Designing a minibinder for a sigma 54 modulation protein

The target is the sigma 54 modulation protein / S30EA ribosomal protein from unclassified Candidatus Accumulibacter.

Target sequence: MRMKIQIQIQVISLPRAAALRRHASAQIKAALLRFPDIVESVSVQLSDITGPDRGGVDKLCRTVIRFRHSALWLIEELGSDMHQVIDRAANRVQECVSRQASCRPT

Starting binder: MSYAIDITLRRDGSVRVTVRSGGRTAIASVRGRLRDGSERERLVRNAPIAVRAGTAVLRLLDPDLTEEELERLRERLRRAARRRVRRLLRQ

Co-folded model of the target and the binder:
Amino acid sequence: MRMKIQIQIQVISLPRAAALRRHASAQIKAALLRFPDIVESVSVQLSDITGPDRGGVDKLCRTVIRFRHSALWLIEELGSDMHQVIDRAANRVQECVSRQASCRPT
Amino acid sequence: MSYAIDITLRRDGSVRVTVRSGGRTAIASVRGRLRDGSERERLVRNAPIAVRAGTAVLRLLDPDLTEEELERLRERLRRAARRRVRRLLRQ
Repeated sequence: MRMKIQIQIQVISLPRAAALRRHASAQIKAALLRFPDIVESVSVQLSDITGPDRGGVDKLCRTVIRFRHSALWLIEELGSDMHQVIDRAANRVQECVSRQASCRPT
Repeated sequence: MSYAIDITLRRDGSVRVTVRSGGRTAIASVRGRLRDGSERERLVRNAPIAVRAGTAVLRLLDPDLTEEELERLRERLRRAARRRVRRLLRQ
């Protein structure tokens, strides 16, 4: 039986939060599809980083992956378009999970 | 508490920070629009990003750190990032 993965999506002070949450959730679920048994939880935080100018880069997707074998990954993706940032972050989650799965039996 | 800290700043603009303590491992990996500008500009800009990512990972790995302990570790992160920048600029 497949173990349940806890997925949490938090949107901080961004417009259309519900749509962003739905998009991030769908992309993360797709990224985990092939290796669901090694991930304990994925926490995603979407925000607009306001402060000293970073050349127009002001959207952050911060993803924490907790693996059941006690490894922790913090993946940050930065950019100007939140949908593109989410999509790139999900691809990186899939890469990360795939590499961890190839280092673990079964 | 003893921490092993490793920082990688790559020419493609990616940043990785690895923190190990007591058999636990936490890795921060940052990508984005880090490729803009000259190599020097990218390395200087990305060093503070590594410090922020490393600080976030330290809090996730050890939530019981006091502010004093965290500031000492943040300064270690700053030194490590500056050393990496200097090494890459000499190549």

All structures and binding effects here are predicted by computation, not measured in a laboratory.

Problem 1. Binder Arg31 pairs its backbone with target Glu76 and Leu78 and lies against the target's like-charged Arg92. Binder Ile49 has no steady target contact. How do Arg31→Leu and Ile49→Met affect the favourability of binding?

Solution. It is predicted to go down, so the starting design remains the parent, the best so far. Leu31 keeps only the pairing with Glu76. The lost contacts may outweigh any relief from repulsion, though Met49 could contribute.

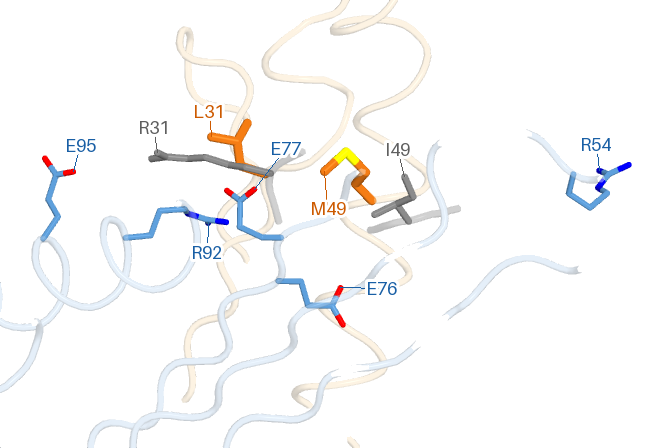
Arg31→Leu and Ile49→Met near target Glu76 and Arg92, with old side chains gray, new ones orange and target residues blue. In every panel, a dashed line is a polar contact in that particular model; the text follows the consensus of the predictions, so the two can differ.

Problem 2. Binder Arg16 rests on target Trp73, Thr25 pairs with target Leu72, and Val57 presses on target Leu74. True or false: Arg16→Ser, Thr25→Val and Val57→Ala loosen binding.

Solution. True, predicted binding is far weaker. Val25 keeps the pairing and adds target Ala71, but Ser16 leaves Trp73 and Ala57 hardly reaches Leu74. Shortening both side chains probably sacrifices useful packing.

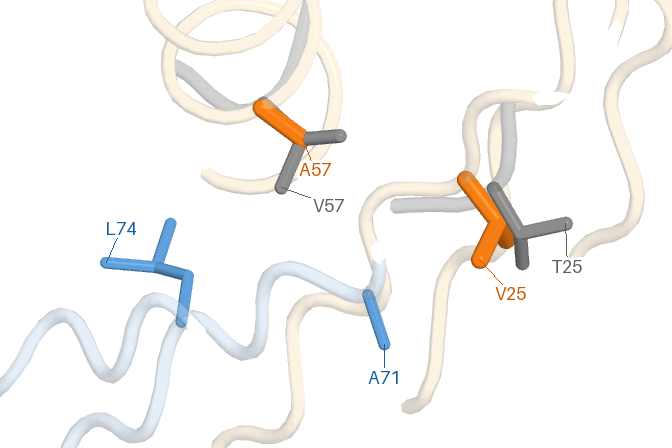
Thr25→Val and Val57→Ala with target Ala71 and Leu74.

Problem 3. Ala28, on the binder's third strand, sits against target Leu74. Binder Gly32 grazes target Leu78, and Ala56 grazes target Arg62 and Leu74. Should I expect Ala28→Phe, Gly32→Ala and Ala56→Ile to boost binding?

Solution. No, expect a steep decline. No reliable bound arrangement emerges, so crowding around Leu74 is only a guess.

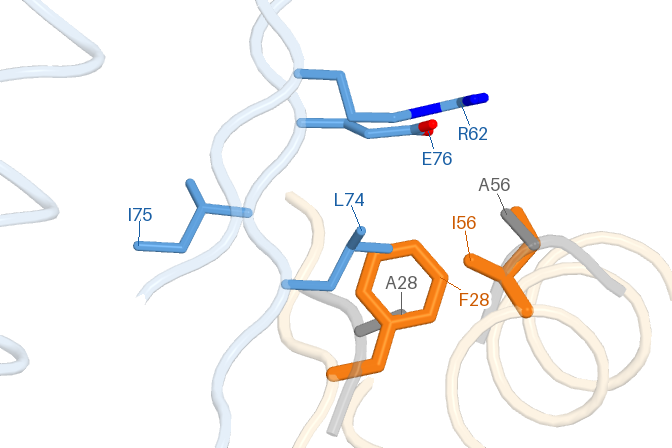
Ala28→Phe and Ala56→Ile with target Arg62 and Leu74.

Problem 4. Binder Ser29 pairs with target Leu74 and Glu76 and hydrogen-bonds to target Arg92, while binder Val57 touches Leu74. How do Ser29→Asp and Val57→Ala affect the favourability of binding?

Solution. It is predicted to be about the same, and the parent stays. Asp29 keeps the pairing and forms a salt bridge with Arg92, while Ala57 loses Leu74. Gain and loss may cancel.

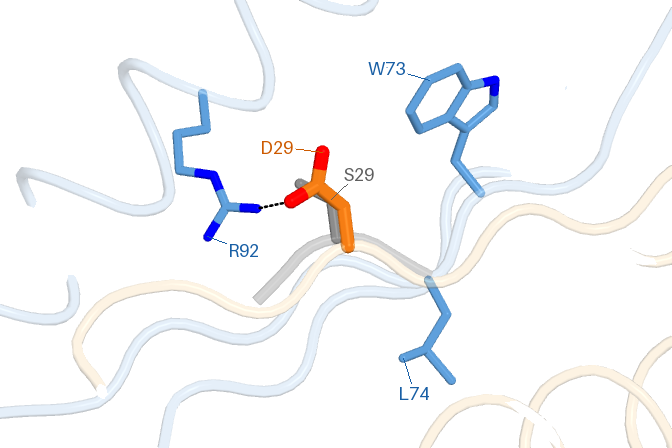
Ser29→Asp with target Trp73, Leu74 and Arg92.

Problem 5. In the binder's first helix, Arg52 has no steady target partner and Val57 meets target Leu74. True or false: Arg52→Met and Val57→Thr loosen binding.

Solution. True, modelled binding is much weaker. Met52 finds no partner and Thr57 only brushes Leu74. A polar hydroxyl probably suits that leucine poorly, although neither substitution is tested alone.

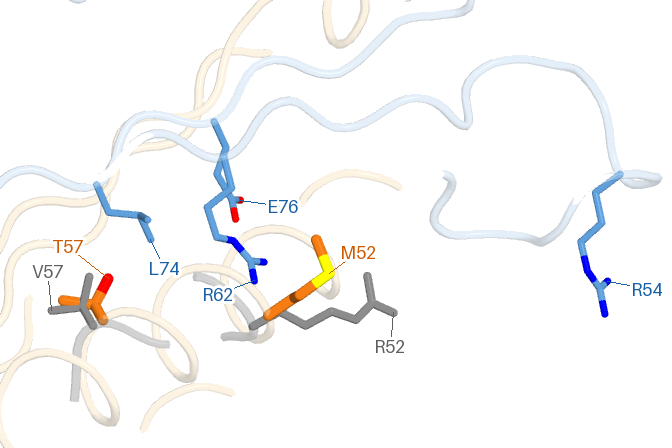
Arg52→Met and Val57→Thr with target Arg62, Leu74 and Glu76.

Problem 6. Binder loop residue Leu34 skims target Leu78, and helix residue Leu61 makes no lasting target contact. Should I expect Leu34→Asn and Leu61→Met to boost binding?

Solution. Yes, a boost is predicted, and this variant becomes the parent. Neither new residue holds the target, but binder Arg31 gains a salt bridge with target Glu77, so the benefit may be indirect.

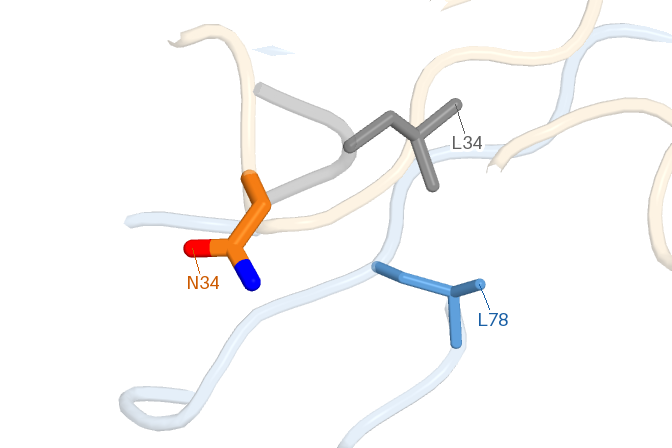
Leu34→Asn with target Leu78.

Problem 7. Binder Ile27 pairs with target Leu72 and Leu74 and leans on target Trp73. Its neighbours Ala28 and Val30 touch target Leu74 and Glu76 respectively. How do Ile27→Pro, Ala28→Pro and Val30→Tyr affect the favourability of binding?

Solution. It is predicted to fall sharply, with no credible placement of the binder. Proline lacks a backbone amide hydrogen and distorts strands, so the pairing probably breaks.

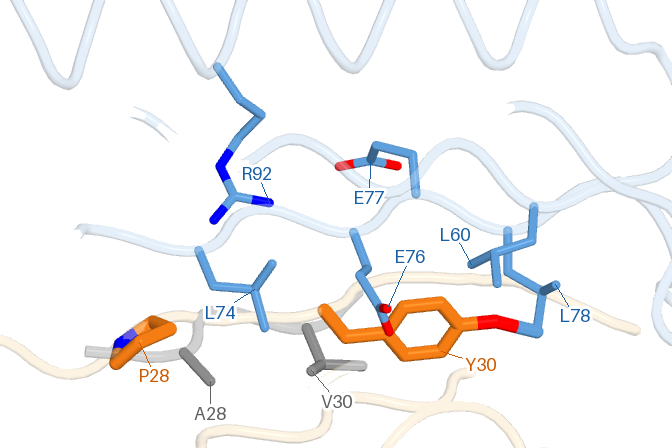
Val30→Tyr and Ala28→Pro with target Leu74, Glu76 and Leu78.

Problem 8. In this parent, binder Ala26, Val30 and Ile49 rest on target Leu72, Glu76 and Leu78 respectively. True or false: Ala26→Lys, Val30→Asn and Ile49→Asn loosen binding.

Solution. True, predicted binding is far weaker, and the bound structure is uncertain. Making these nonpolar positions polar together may spoil packing, but no single substitution can be blamed.

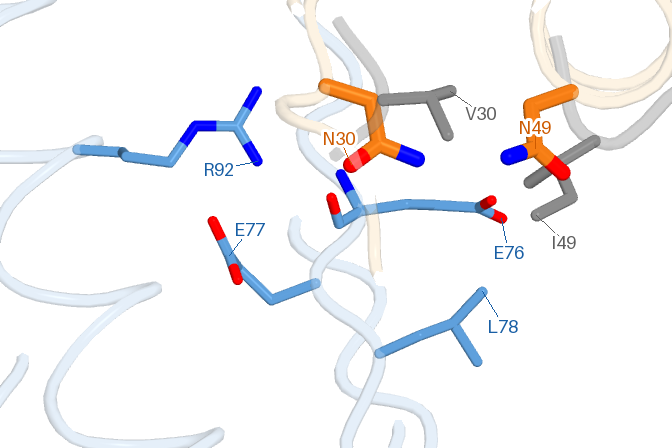
Val30→Asn and Ile49→Asn, laid onto the parent's pose, with target Glu76 and Leu78.

Problem 9. Binder Ile27 pairs with the target strand and touches its Trp73, while binder Asp36 and Pro48 lack steady target contacts. Should I expect Ile27→Thr, Asp36→Ala and Pro48→Arg to boost binding?

Solution. Yes, expect a boost, and all three carry forward. Thr27 keeps the old contacts. Binder Thr25 gains a backbone bond with target Ser70, and binder Leu60 one with target Arg66, though binder Arg31 loses its pairing with target Leu78. Threonine suits strands, and removing proline may steady the helix.

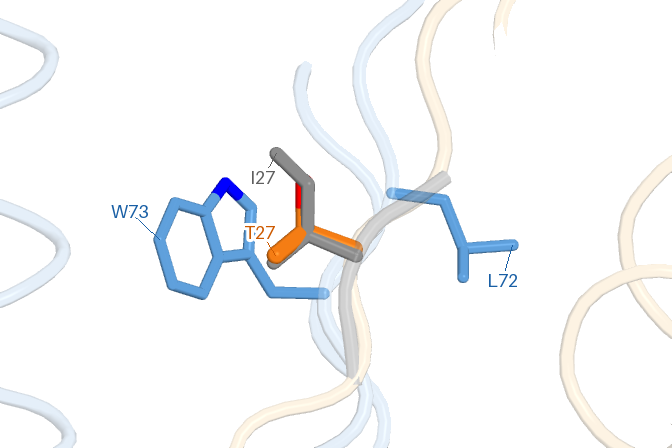
Ile27→Thr with target Leu72 and Trp73.

Problem 10. Binder Thr25 pairs with target Ser70 and Leu72, and Val30 lies on target Glu76. How do Thr25→Lys and Val30→Met affect the favourability of binding?

Solution. It drops greatly in the prediction. Met30 still touches Glu76, but the bonds to target Ser70 and Arg66 disappear. Losing two beta-branched residues, which favour extended backbones, may loosen the strand.

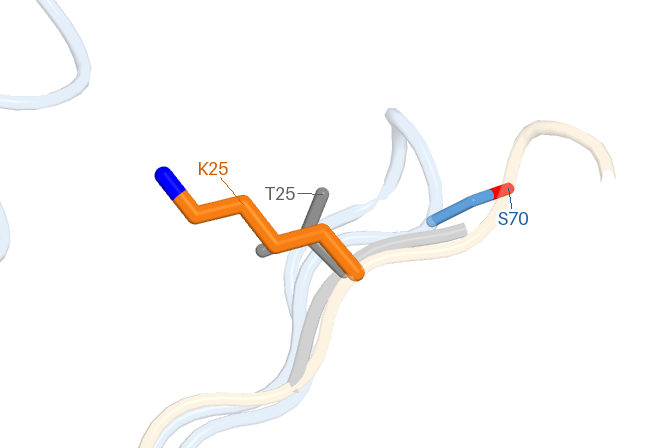
Thr25→Lys with target Ser70.

Problem 11. Binder Ala26 touches target Leu72, and Arg33 touches target Leu78. Binder Leu60 covers target Val64 and Leu72 and bonds through its backbone to target Arg66. True or false: Ala26→Ile, Arg33→Ala and Leu60→Gln loosen binding.

Solution. True, by a wide predicted margin. Ile26 keeps Leu72, Ala33 scarcely reaches Leu78, and Gln60 contacts Val64 and Arg66 but leaves Leu72. Binder Thr25 comes unpaired and Val57 loses target Leu74, suggesting that added bulk and polarity disturb this hydrophobic patch.

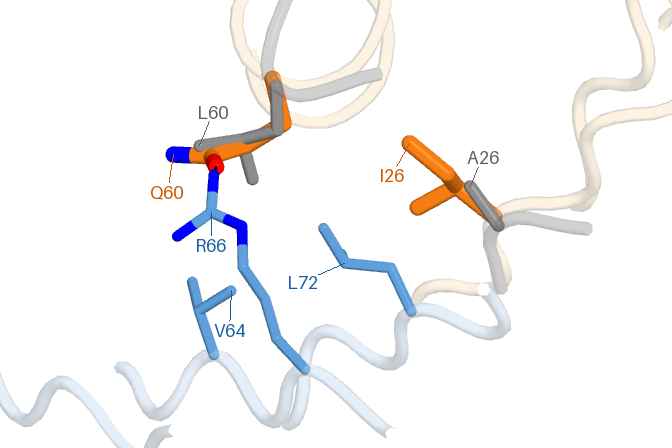
Leu60→Gln and Ala26→Ile with target Val64, Arg66 and Leu72.

Problem 12. Binder Thr25 and Thr27 pair with the target strand, Thr27 also touching its Trp73, while binder Asn34 has no steady partner. Should I expect Thr25→Ser, Thr27→Tyr and Asn34→Leu to boost binding?

Solution. No, expect a decline. Tyr27 preserves the contacts and Leu34 adds none, while Ser25 loses its bond to target Ser70. Serine's weaker strand preference may contribute.

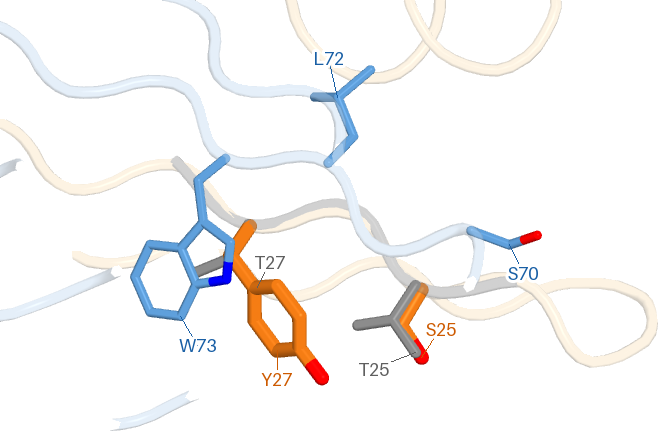
Thr27→Tyr and Thr25→Ser with target Ser70, Leu72 and Trp73.

Problem 13. Binder loop residue Gly23 grazes target Ser70, and Ala28 sits on target Leu74. How do Gly23→Thr and Ala28→Tyr affect the favourability of binding?

Solution. It is essentially unaffected in the model, so the parent stays. Thr23 remains peripheral, while Tyr28 keeps Leu74 and hydrogen-bonds to target Glu76. A ring apparently fits here, so size at position 28 alone is unlikely to explain step 3.

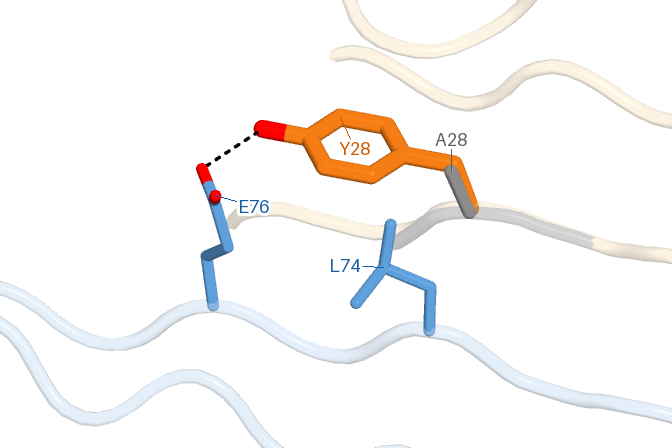
Ala28→Tyr with target Leu74 and Glu76.

Problem 14. Binder Ile49 now lacks a steady contact, Val57 meets target Leu74, and binder Leu60 contacts target Val64, Arg66 and Leu72. True or false: Ile49→Asn, Val57→Leu and Leu60→Ala loosen binding.

Solution. False; predicted binding is tighter, giving a new parent. Asn49 brushes target Leu78, Leu57 holds Leu74, and Ala60 keeps Arg66 and Leu72. Binder Arg31 pairs with Leu78 again and Asn34 bonds to the backbone of target Arg54, although binder Thr25 comes unpaired. Shifting bulk from position 60 to 57 may reseat the helix.

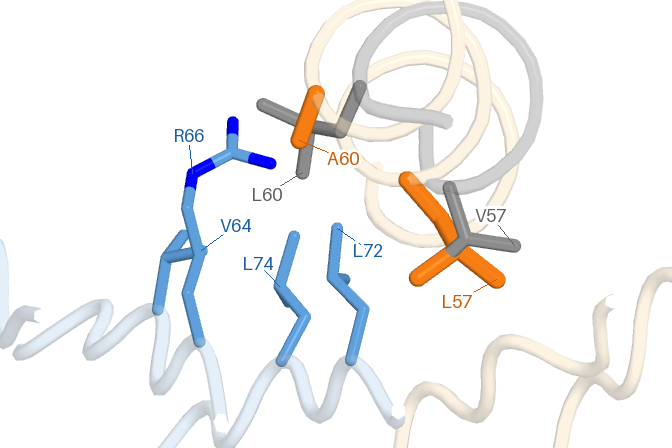
Leu60→Ala and Val57→Leu with target Val64, Arg66, Leu72 and Leu74.

Problem 15. Binder Thr27 pairs with the target strand and touches its Trp73, Gly32 skims target Leu78, and binder Glu75 has no lasting target contact. Should I expect Thr27→Val, Gly32→Asn and Glu75→Arg to boost binding?

Solution. No, expect little change, and the parent stays. Val27 keeps the contacts and Asn32 settles on Leu78. That gain may be offset as binder Asn34 loses target Arg54 and binder Arg45 loses a salt bridge with target Asp53.

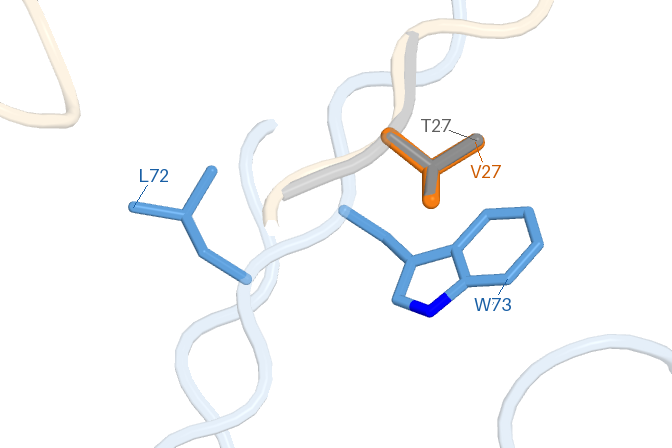
Thr27→Val with target Leu72 and Trp73.

Problem 16. Binder Ala28 touches target Leu74, Ser29 bonds with target Leu74, Glu76 and Arg92, and binder Ala36 has no steady partner. How do Ala28→Gly, Ser29→Pro and Ala36→Ser affect the favourability of binding?

Solution. It is predicted to plunge, leaving no dependable complex. Flexible glycine beside a proline probably disrupts strand pairing.

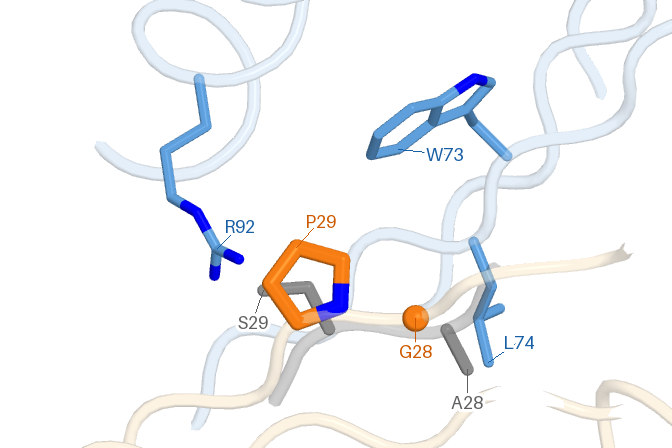
Ser29→Pro and Ala28→Gly with target Trp73, Leu74 and Arg92.

The best design combines the substitutions of steps 6, 9 and 14 and is predicted to bind far better than the start.

Final binder: MSYAIDITLRRDGSVRVTVRSGGRTATASVRGRNRAGSERERLVRNARNAVRAGTALLRAMDPDLTEEELERLRERLRRAARRRVRRLLRQ

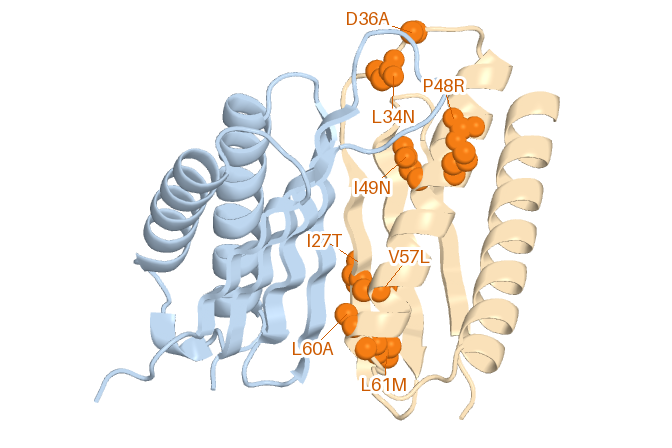
The final complex, with the target pale blue, the binder pale orange and side chains that differ from the start as orange spheres.

The predictions favour a binder strand whose positions 27, 29 and 31 pair with the backbone of target Leu72, Leu74, Glu76 and Leu78. Threonine or valine suits 27, which joins binder Arg16 against target Trp73. Serine, or perhaps aspartate, suits 29 beside target Arg92. The best design also keeps Thr25, Ala26, Ala28, Val30 and Arg31.

On the binder's helix, they favour leucine at 57 against target Leu74, combined with alanine at 60 over target Leu72. Binder Arg45 and Arg52 add salt bridges to target Asp53 and Glu76. Avoid proline in the pairing strand, and be wary of polar residues at 26, 57 and 60, which face target leucines. Because every step combines substitutions, these preferences remain inferences.